# Mutational analysis of a minibinder against a Neglectibacter Hpt domain

A tyrosine on a loop between helices marks one edge of the binding site on the target, an Hpt domain-containing protein from Neglectibacter. Beside it lies a hydrophobic patch bordered by lysines and arginines. Every structure described here, like every gain, loss or lack of change in binding, is computed rather than measured.

Target sequence: MDLKSCYTAFGGDYEEVLGRLYSEKLVKKFLLKFLEDKSFEAMVQAWKEGNGEEAFRMAHTLKGVCQNLGIARLGASGAKLSDLFRGGTIPPESGAVIAAAEEEYAQTRQAIETYRAETENL

Starting binder sequence: MSEEEEESPFFEWQREWFEELKDEMKEQGYSIEELERALYDFLRKNDDFDEETLEFIAKILEEYQ

Computed backbone of the complex, before any changes:
């Protein structure tokens, strides 16, 4: 799997991020850091706990990380969740958006993990 | 806790991201103008023009020269 195919797998925009970061080396470096990001898990945990303020903070972080890395599909869900949780609210429709985002997040991590394993000859 | 929320939840990740981008672009020989555009493209995409972020970008650009 090459980097462009990795982006296709998670619904990202490879050409857009490449245009901003100038090189495939930079794109690769920062995409792999996404595996270390904890904002999605923290957002879901806050949502389960009814902590709308923390859920907002984590959704906002997730949105920013995804937009920065060209992770367009998951980033759109992050933006939607950020708007839903704004002001510390947890509207009833949040669960459906969370469920969709959980699938998108799993697909994103799986694609990046597969890419990393192939480049590290695991 | 509005007074103690000077930094966005994103700021910690931004600091690391901006520093690494600066170092890598300098190693690869990019101009200060190219670095500035990359940093501002991030702000434009996130609609995230808070004062602390802009101050940090100014610091990054100063260090690049």

The 65-residue binder initially lays helix 1 across target L26, F30 and V65, while helix 2 reaches target R20 and the loop tyrosine, Y22. Each trial applies script-chosen mutations to the parent, the best design up to that point. Target residues are labelled as such, and all others belong to the binder.

## 1. E34V/D41V

Both mutations remove acids from helix 2. E34 packs against target Y22 and hydrogen-bonds to it through the backbone, while D41 rests on target R20. The variant is predicted to bind worse and is discarded. It has no reliable pose, but valine's low helix propensity and the loss of charge near an arginine are plausible causes.

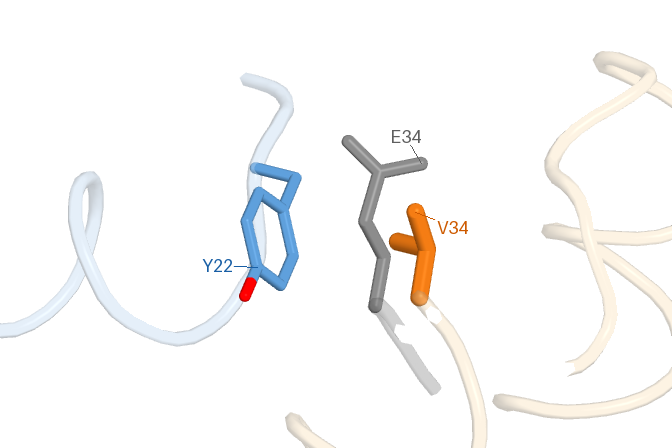
E34V beside target Y22, with the old side chain in gray, the new one in orange and the target in blue. Throughout, dashed lines are the polar contacts of just the one model drawn; the description keeps to bonds found in a majority of the models.

## 2. E20R/Y30R

E20, in helix 1, touches target F30 and forms a salt bridge with target K33; Y30, in the following loop, lies against target Y22. The pair is predicted to impair binding. The new contacts are uncertain, although an arginine at position 20 may be repelled by nearby target lysines.

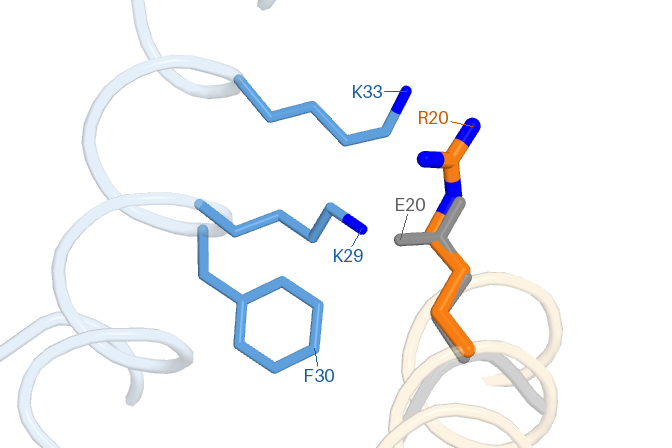
E20R with target K29, F30 and K33.

## 3. W17R/E27Q/E34R/K45Q

In helix 1, W17 covers target L21, F30 and N68, and E27 grazes target K25. E34 meets target Y22, and loop residue K45 pairs with target E16. This variant ranks far lower and cannot be placed with confidence. Pushing a charge into the hydrophobic patch at position 17 could be costly, but the four effects cannot be separated.

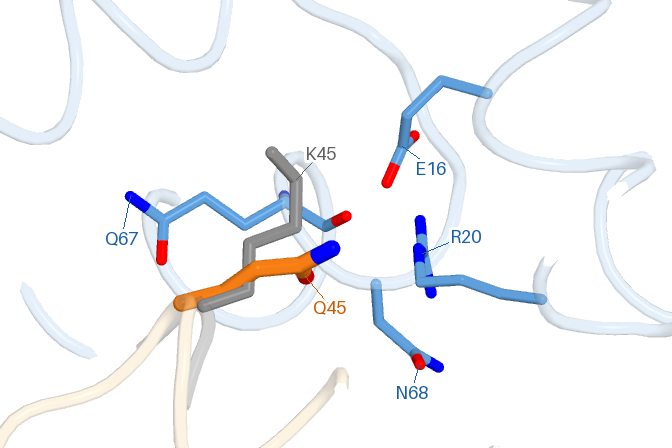
K45Q laid onto the parent's pose, with target E16, R20, Q67 and N68.

## 4. P9Q/E24R/E34L/K45Q

Along helix 1, P9 touches target R57, and E24 contacts target L26 while bridging to target K25 and K29. E34 and K45 meet target Y22 and E16, respectively. Together the mutations are predicted to weaken binding. No dependable pose emerges, leaving charge reversal beside the target lysines as one possible cause among several.

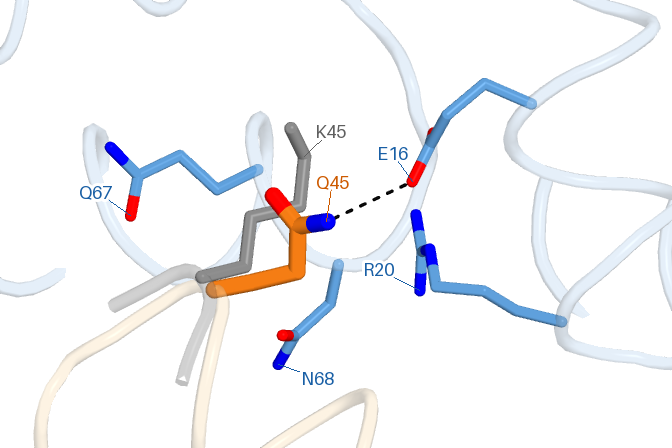
K45Q near target E16, R20, Q67 and N68.

## 5. P9D/W13L/W17T/D41Y

The helix 1 tryptophans span the hydrophobic patch, W13 on target V65, N68 and L69, and W17 on target L21, F30 and N68. P9 and D41 touch target R57 and R20, respectively. The combination is predicted to be deleterious, so the starting design remains the parent. The variant's pose is unresolved, but shrinking both tryptophans may leave the patch poorly covered.

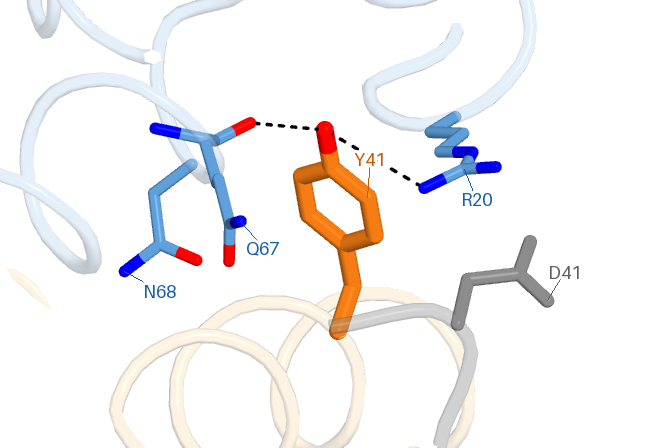
D41Y with target R20, Q67 and N68.

## 6. W17M

Here only W17, the residue over target L21, F30 and N68, is replaced. The variant is predicted to bind better and becomes the parent.

M17 keeps the same partners, suggesting that a flexible nonpolar chain fits this spot more comfortably than a rigid indole. The surroundings also adjust: E16 reaches target F30, E20 takes over from E24 in pairing with target K29, and E34 loses its hydrogen bond to target Y22.

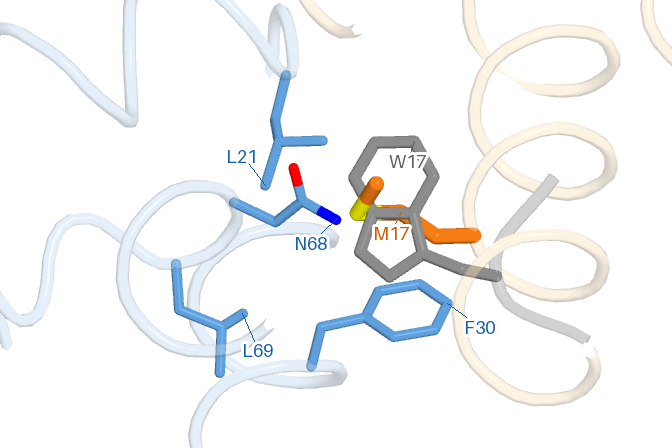
W17M among target L21, F30, N68 and L69.

## 7. L21M/M25G

In helix 1 of the new parent, binder L21 contacts target L21 and Y22, and M25 also leans on that tyrosine. The double mutant ranks lower. M21 retains only target L21, and G25 makes no persistent contact. Reduced packing around the tyrosine and glycine's tendency to loosen helices may both contribute.

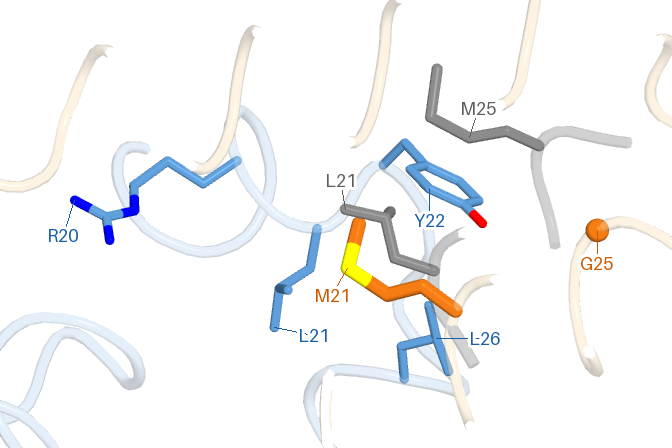
L21M/M25G with target R20, L21, Y22 and L26.

## 8. A38G/F42Y

On helix 2, A38 sits against target Y22, and F42 against target R20, L21 and N68. These mutations are predicted to weaken binding. G38 loses the tyrosine, Y42 loses target L21, and N46 no longer hydrogen-bonds to target N68. Either a more flexible helix or an awkwardly placed hydroxyl could be responsible.

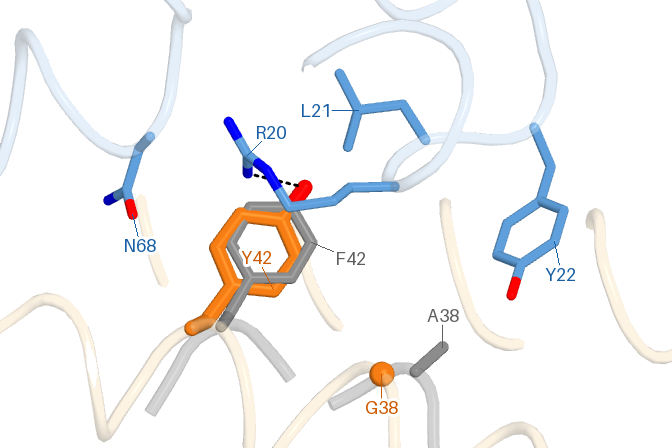
A38G/F42Y with target R20, L21, Y22 and N68.

## 9. E7N

E7 lies early in helix 1, without a stable target partner. The mutation is predicted to be neutral and is not kept. N7 also stays clear of the target, as expected for a position outside the interface.

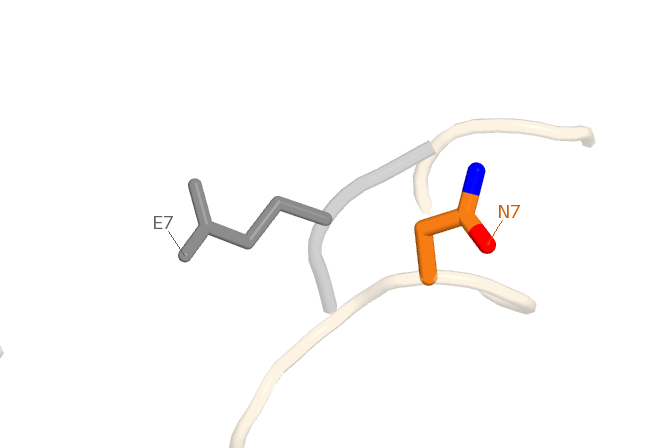
E7N, with no target residue near enough to draw.

## 10. L21I

Binder L21, which touches target L21 and Y22, is exchanged for its β-branched isomer. The variant ranks about level with the parent, which is retained. I21 holds target L21 but not Y22, while E24 gains contact with that tyrosine, perhaps compensating.

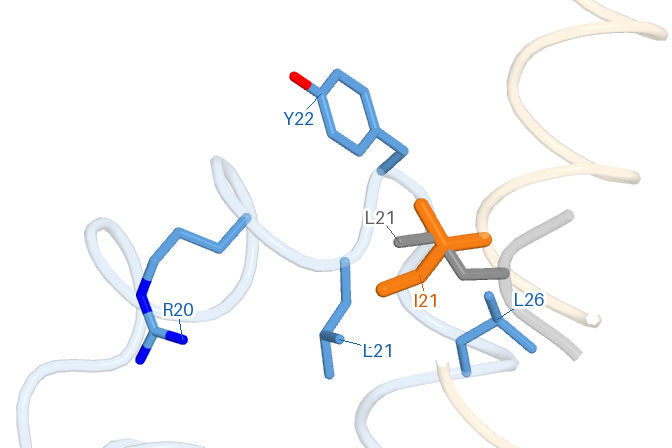
L21I facing target R20, L21, Y22 and L26.

## 11. P9I/E20A

In this parent, P9 has no lasting target contact, whereas E20 touches target F30 and pairs with target K29. The mutations are predicted to improve binding, and both are carried forward.

A20 nestles against target L26 and F30, and I9 brushes target D37, S39, M58 and T61. W13 gains packing with target F34 and a hydrogen bond to target D37. Alanine may suit the nonpolar surface, and removing proline may regularize helix 1, but neither effect is isolated.

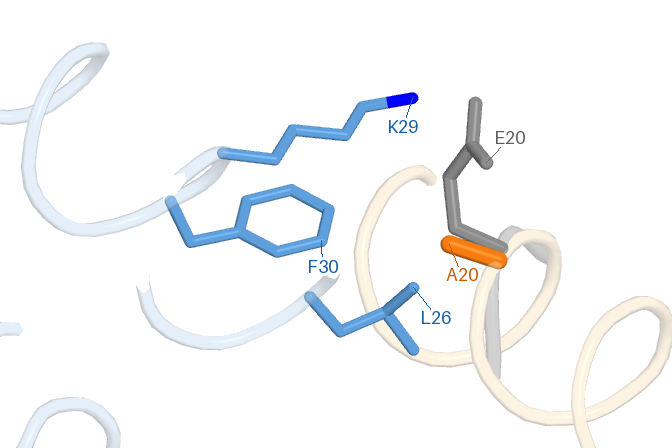
E20A beside target L26, K29 and F30.

## 12. E7N/K59S

Neither E7 nor K59, in helix 3, steadily engages the target. Predicted binding is essentially unchanged, and the parent stays. The replacements likewise find no partners, which probably explains the tolerance.

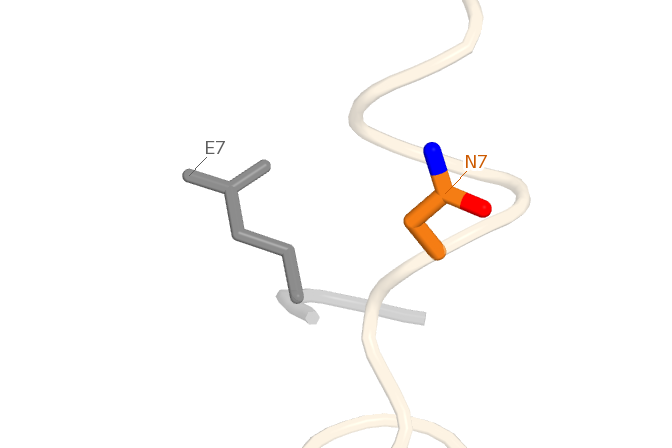
E7N with the parent laid onto the new pose and no target residue in drawing range.

## 13. Q28D

Q28, at the end of helix 1, hydrogen-bonds to the backbone of target Y22. Aspartate here is predicted to impair binding and is not adopted. D28 still hydrogen-bonds to the tyrosine, but binder L21 loses target L21, and E27 loses its salt bridge to target K25. In this background, accommodating the shorter side chain may disturb neighboring contacts.

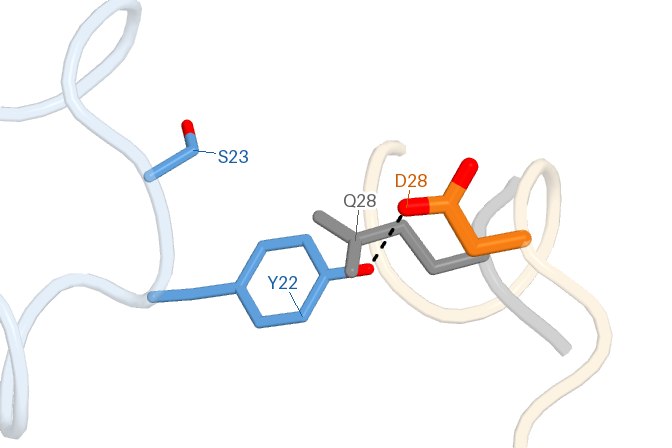
Q28D next to target Y22 and S23.

## 14. E7N/Q28D/Y30K/A38H

E7 is off the interface, while Q28, Y30 and A38 surround target Y22 from helix 1, the loop and helix 2. The set ranks higher, and all four mutations enter the parent.

H38 packs against target Y22 and hydrogen-bonds to the backbone of target G19 and R20. D28 and K30 both contact the tyrosine, and E24 gains a hydrogen bond to target S23. Since E7N alone is predicted to be neutral and Q28D alone deleterious, the gain probably involves A38H, Y30K or their interplay with D28. Anchoring of helix 2 by the histidine is plausible but is not tested separately.

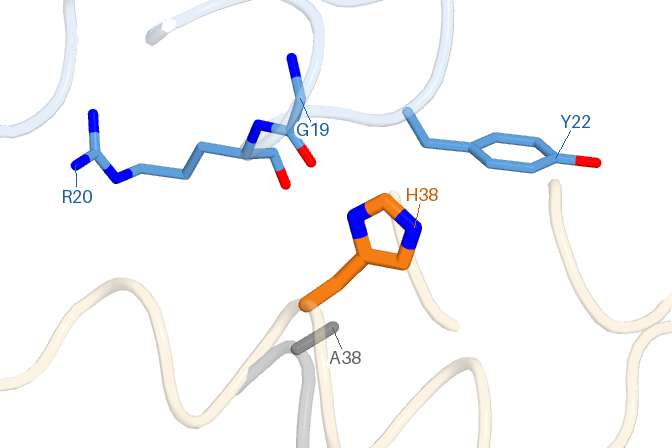
A38H with target G19, R20 and Y22.

## 15. E55R

This mutation reverses the charge of E55, a helix 3 residue with no regular target contact. It is predicted to be neutral and is left behind. R55 also makes no lasting contact and presumably faces solvent.

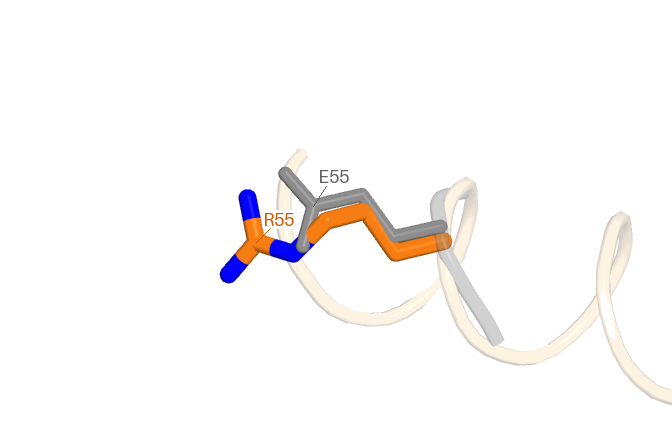
E55R, too far from the target for any of its residues to be drawn.

## 16. E63K

E63, near the end of helix 3, similarly lacks a target partner. The variant is predicted to bind worse. K63 stays off the interface, yet D41 loses its salt bridge to target R20 and E24 its hydrogen bond to target S23. Contacts at the mutated position do not explain the result.

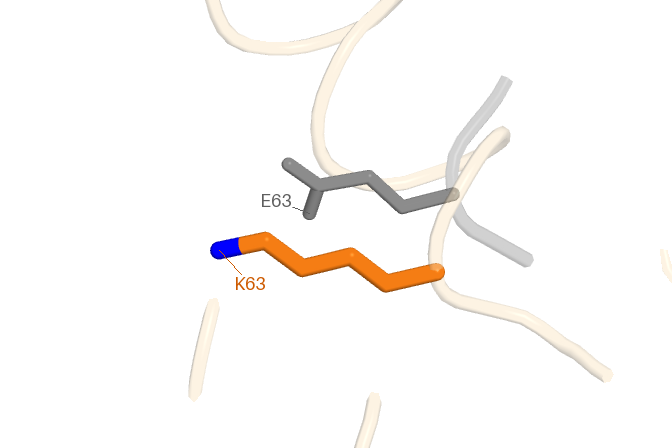
E63K, with no target residue close enough to show.

## 17. E3Q/F10L/A20D/F42L

E3, at the start of helix 1, has no steady partner. F10 lies over target G64, A20 over target L26 and F30, and F42 over target R20 and N68. The combination is predicted to be deleterious.

Q3 skims target R57, L10 adds target V65, D20 pairs with target K29, and L42 shifts to target L21, with a backbone hydrogen bond to target N68. Salt bridges from D41 to target R20 and from D48 to target R86 disappear. A carboxylate against nonpolar residues, or the loss of aromatic bulk, may outweigh the new contacts.

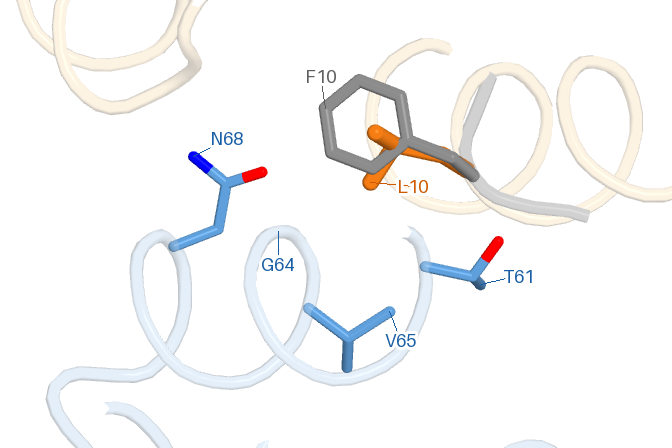
F10L with target T61, G64, V65 and N68.

## 18. L21I/N46S

Binder L21 now touches target L21 and L26, and loop residue N46 has no consistent contact. The pair leaves predicted binding about the same and is not retained. I21 adds target Y22 and S46 hydrogen-bonds to target N68, but H38 releases target G19 and D41 releases target R20. These gains and losses may cancel.

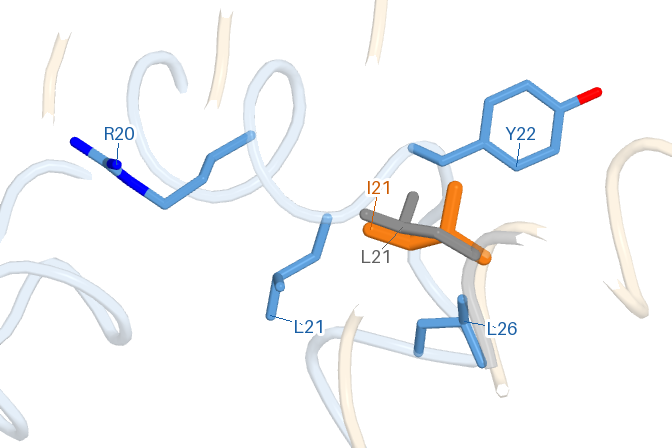
L21I among target R20, L21, Y22 and L26.

## 19. E6N/F49M

E6, in helix 1, rests against target R57, and F49, in helix 3, against target H60. The variant ranks alongside the parent, which stands. Both replacements keep those partners, and N6 adds a backbone hydrogen bond to target T61, possibly offset by D48 losing target H60 and R86.

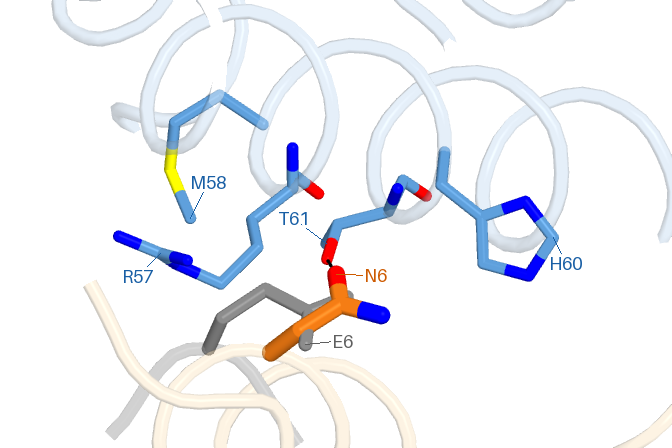
E6N with target R57, M58, H60 and T61.

## Final design and target preferences

The best design is that of trial 14, carrying E7N/P9I/W17M/E20A/Q28D/Y30K/A38H. It ranks far higher than the starting design, and its interface is modelled with confidence.

Final binder sequence: MSEEEENSIFFEWQREMFEALKDEMKEDGKSIEELERHLYDFLRKNDDFDEETLEFIAKILEEYQ

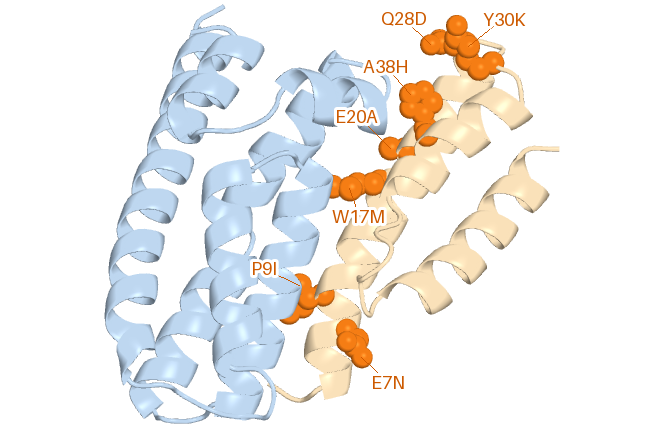
The final complex, with the target in pale blue, the binder in pale orange and side chains that differ from the start as orange spheres.

The predictions favor a helix whose nonpolar side chains are sized to the patch around target F30. Tryptophan at 13 covers target F34, V65 and L69 and hydrogen-bonds to target D37. Flexible methionine at 17 is the only improvement isolated by a single mutation. Small alanine fits at 20, accompanied by isoleucine at 9, and either leucine or isoleucine serves at 21.

They also favor enclosing target Y22 with E24, M25, D28, K30 and H38, the histidine also bonding to the target backbone. At the rim, acidic E16, D41 and D48 complement target K33, R20 and R86, respectively, while F10 and F42 supply aromatic packing. Positions 7, 55 and 59 tolerate the substitutions tried.

The lower-ranked variants argue against arginine at 17 or 24, arginine or aspartate at 20, glycine at 25 or 38, valines at 34 and 41, and shrinking both tryptophans at once, although each warning comes from combined mutations. Made singly, E63K and Q28D are each predicted to weaken binding, so aspartate at 28 is supported only together with the accompanying changes around target Y22.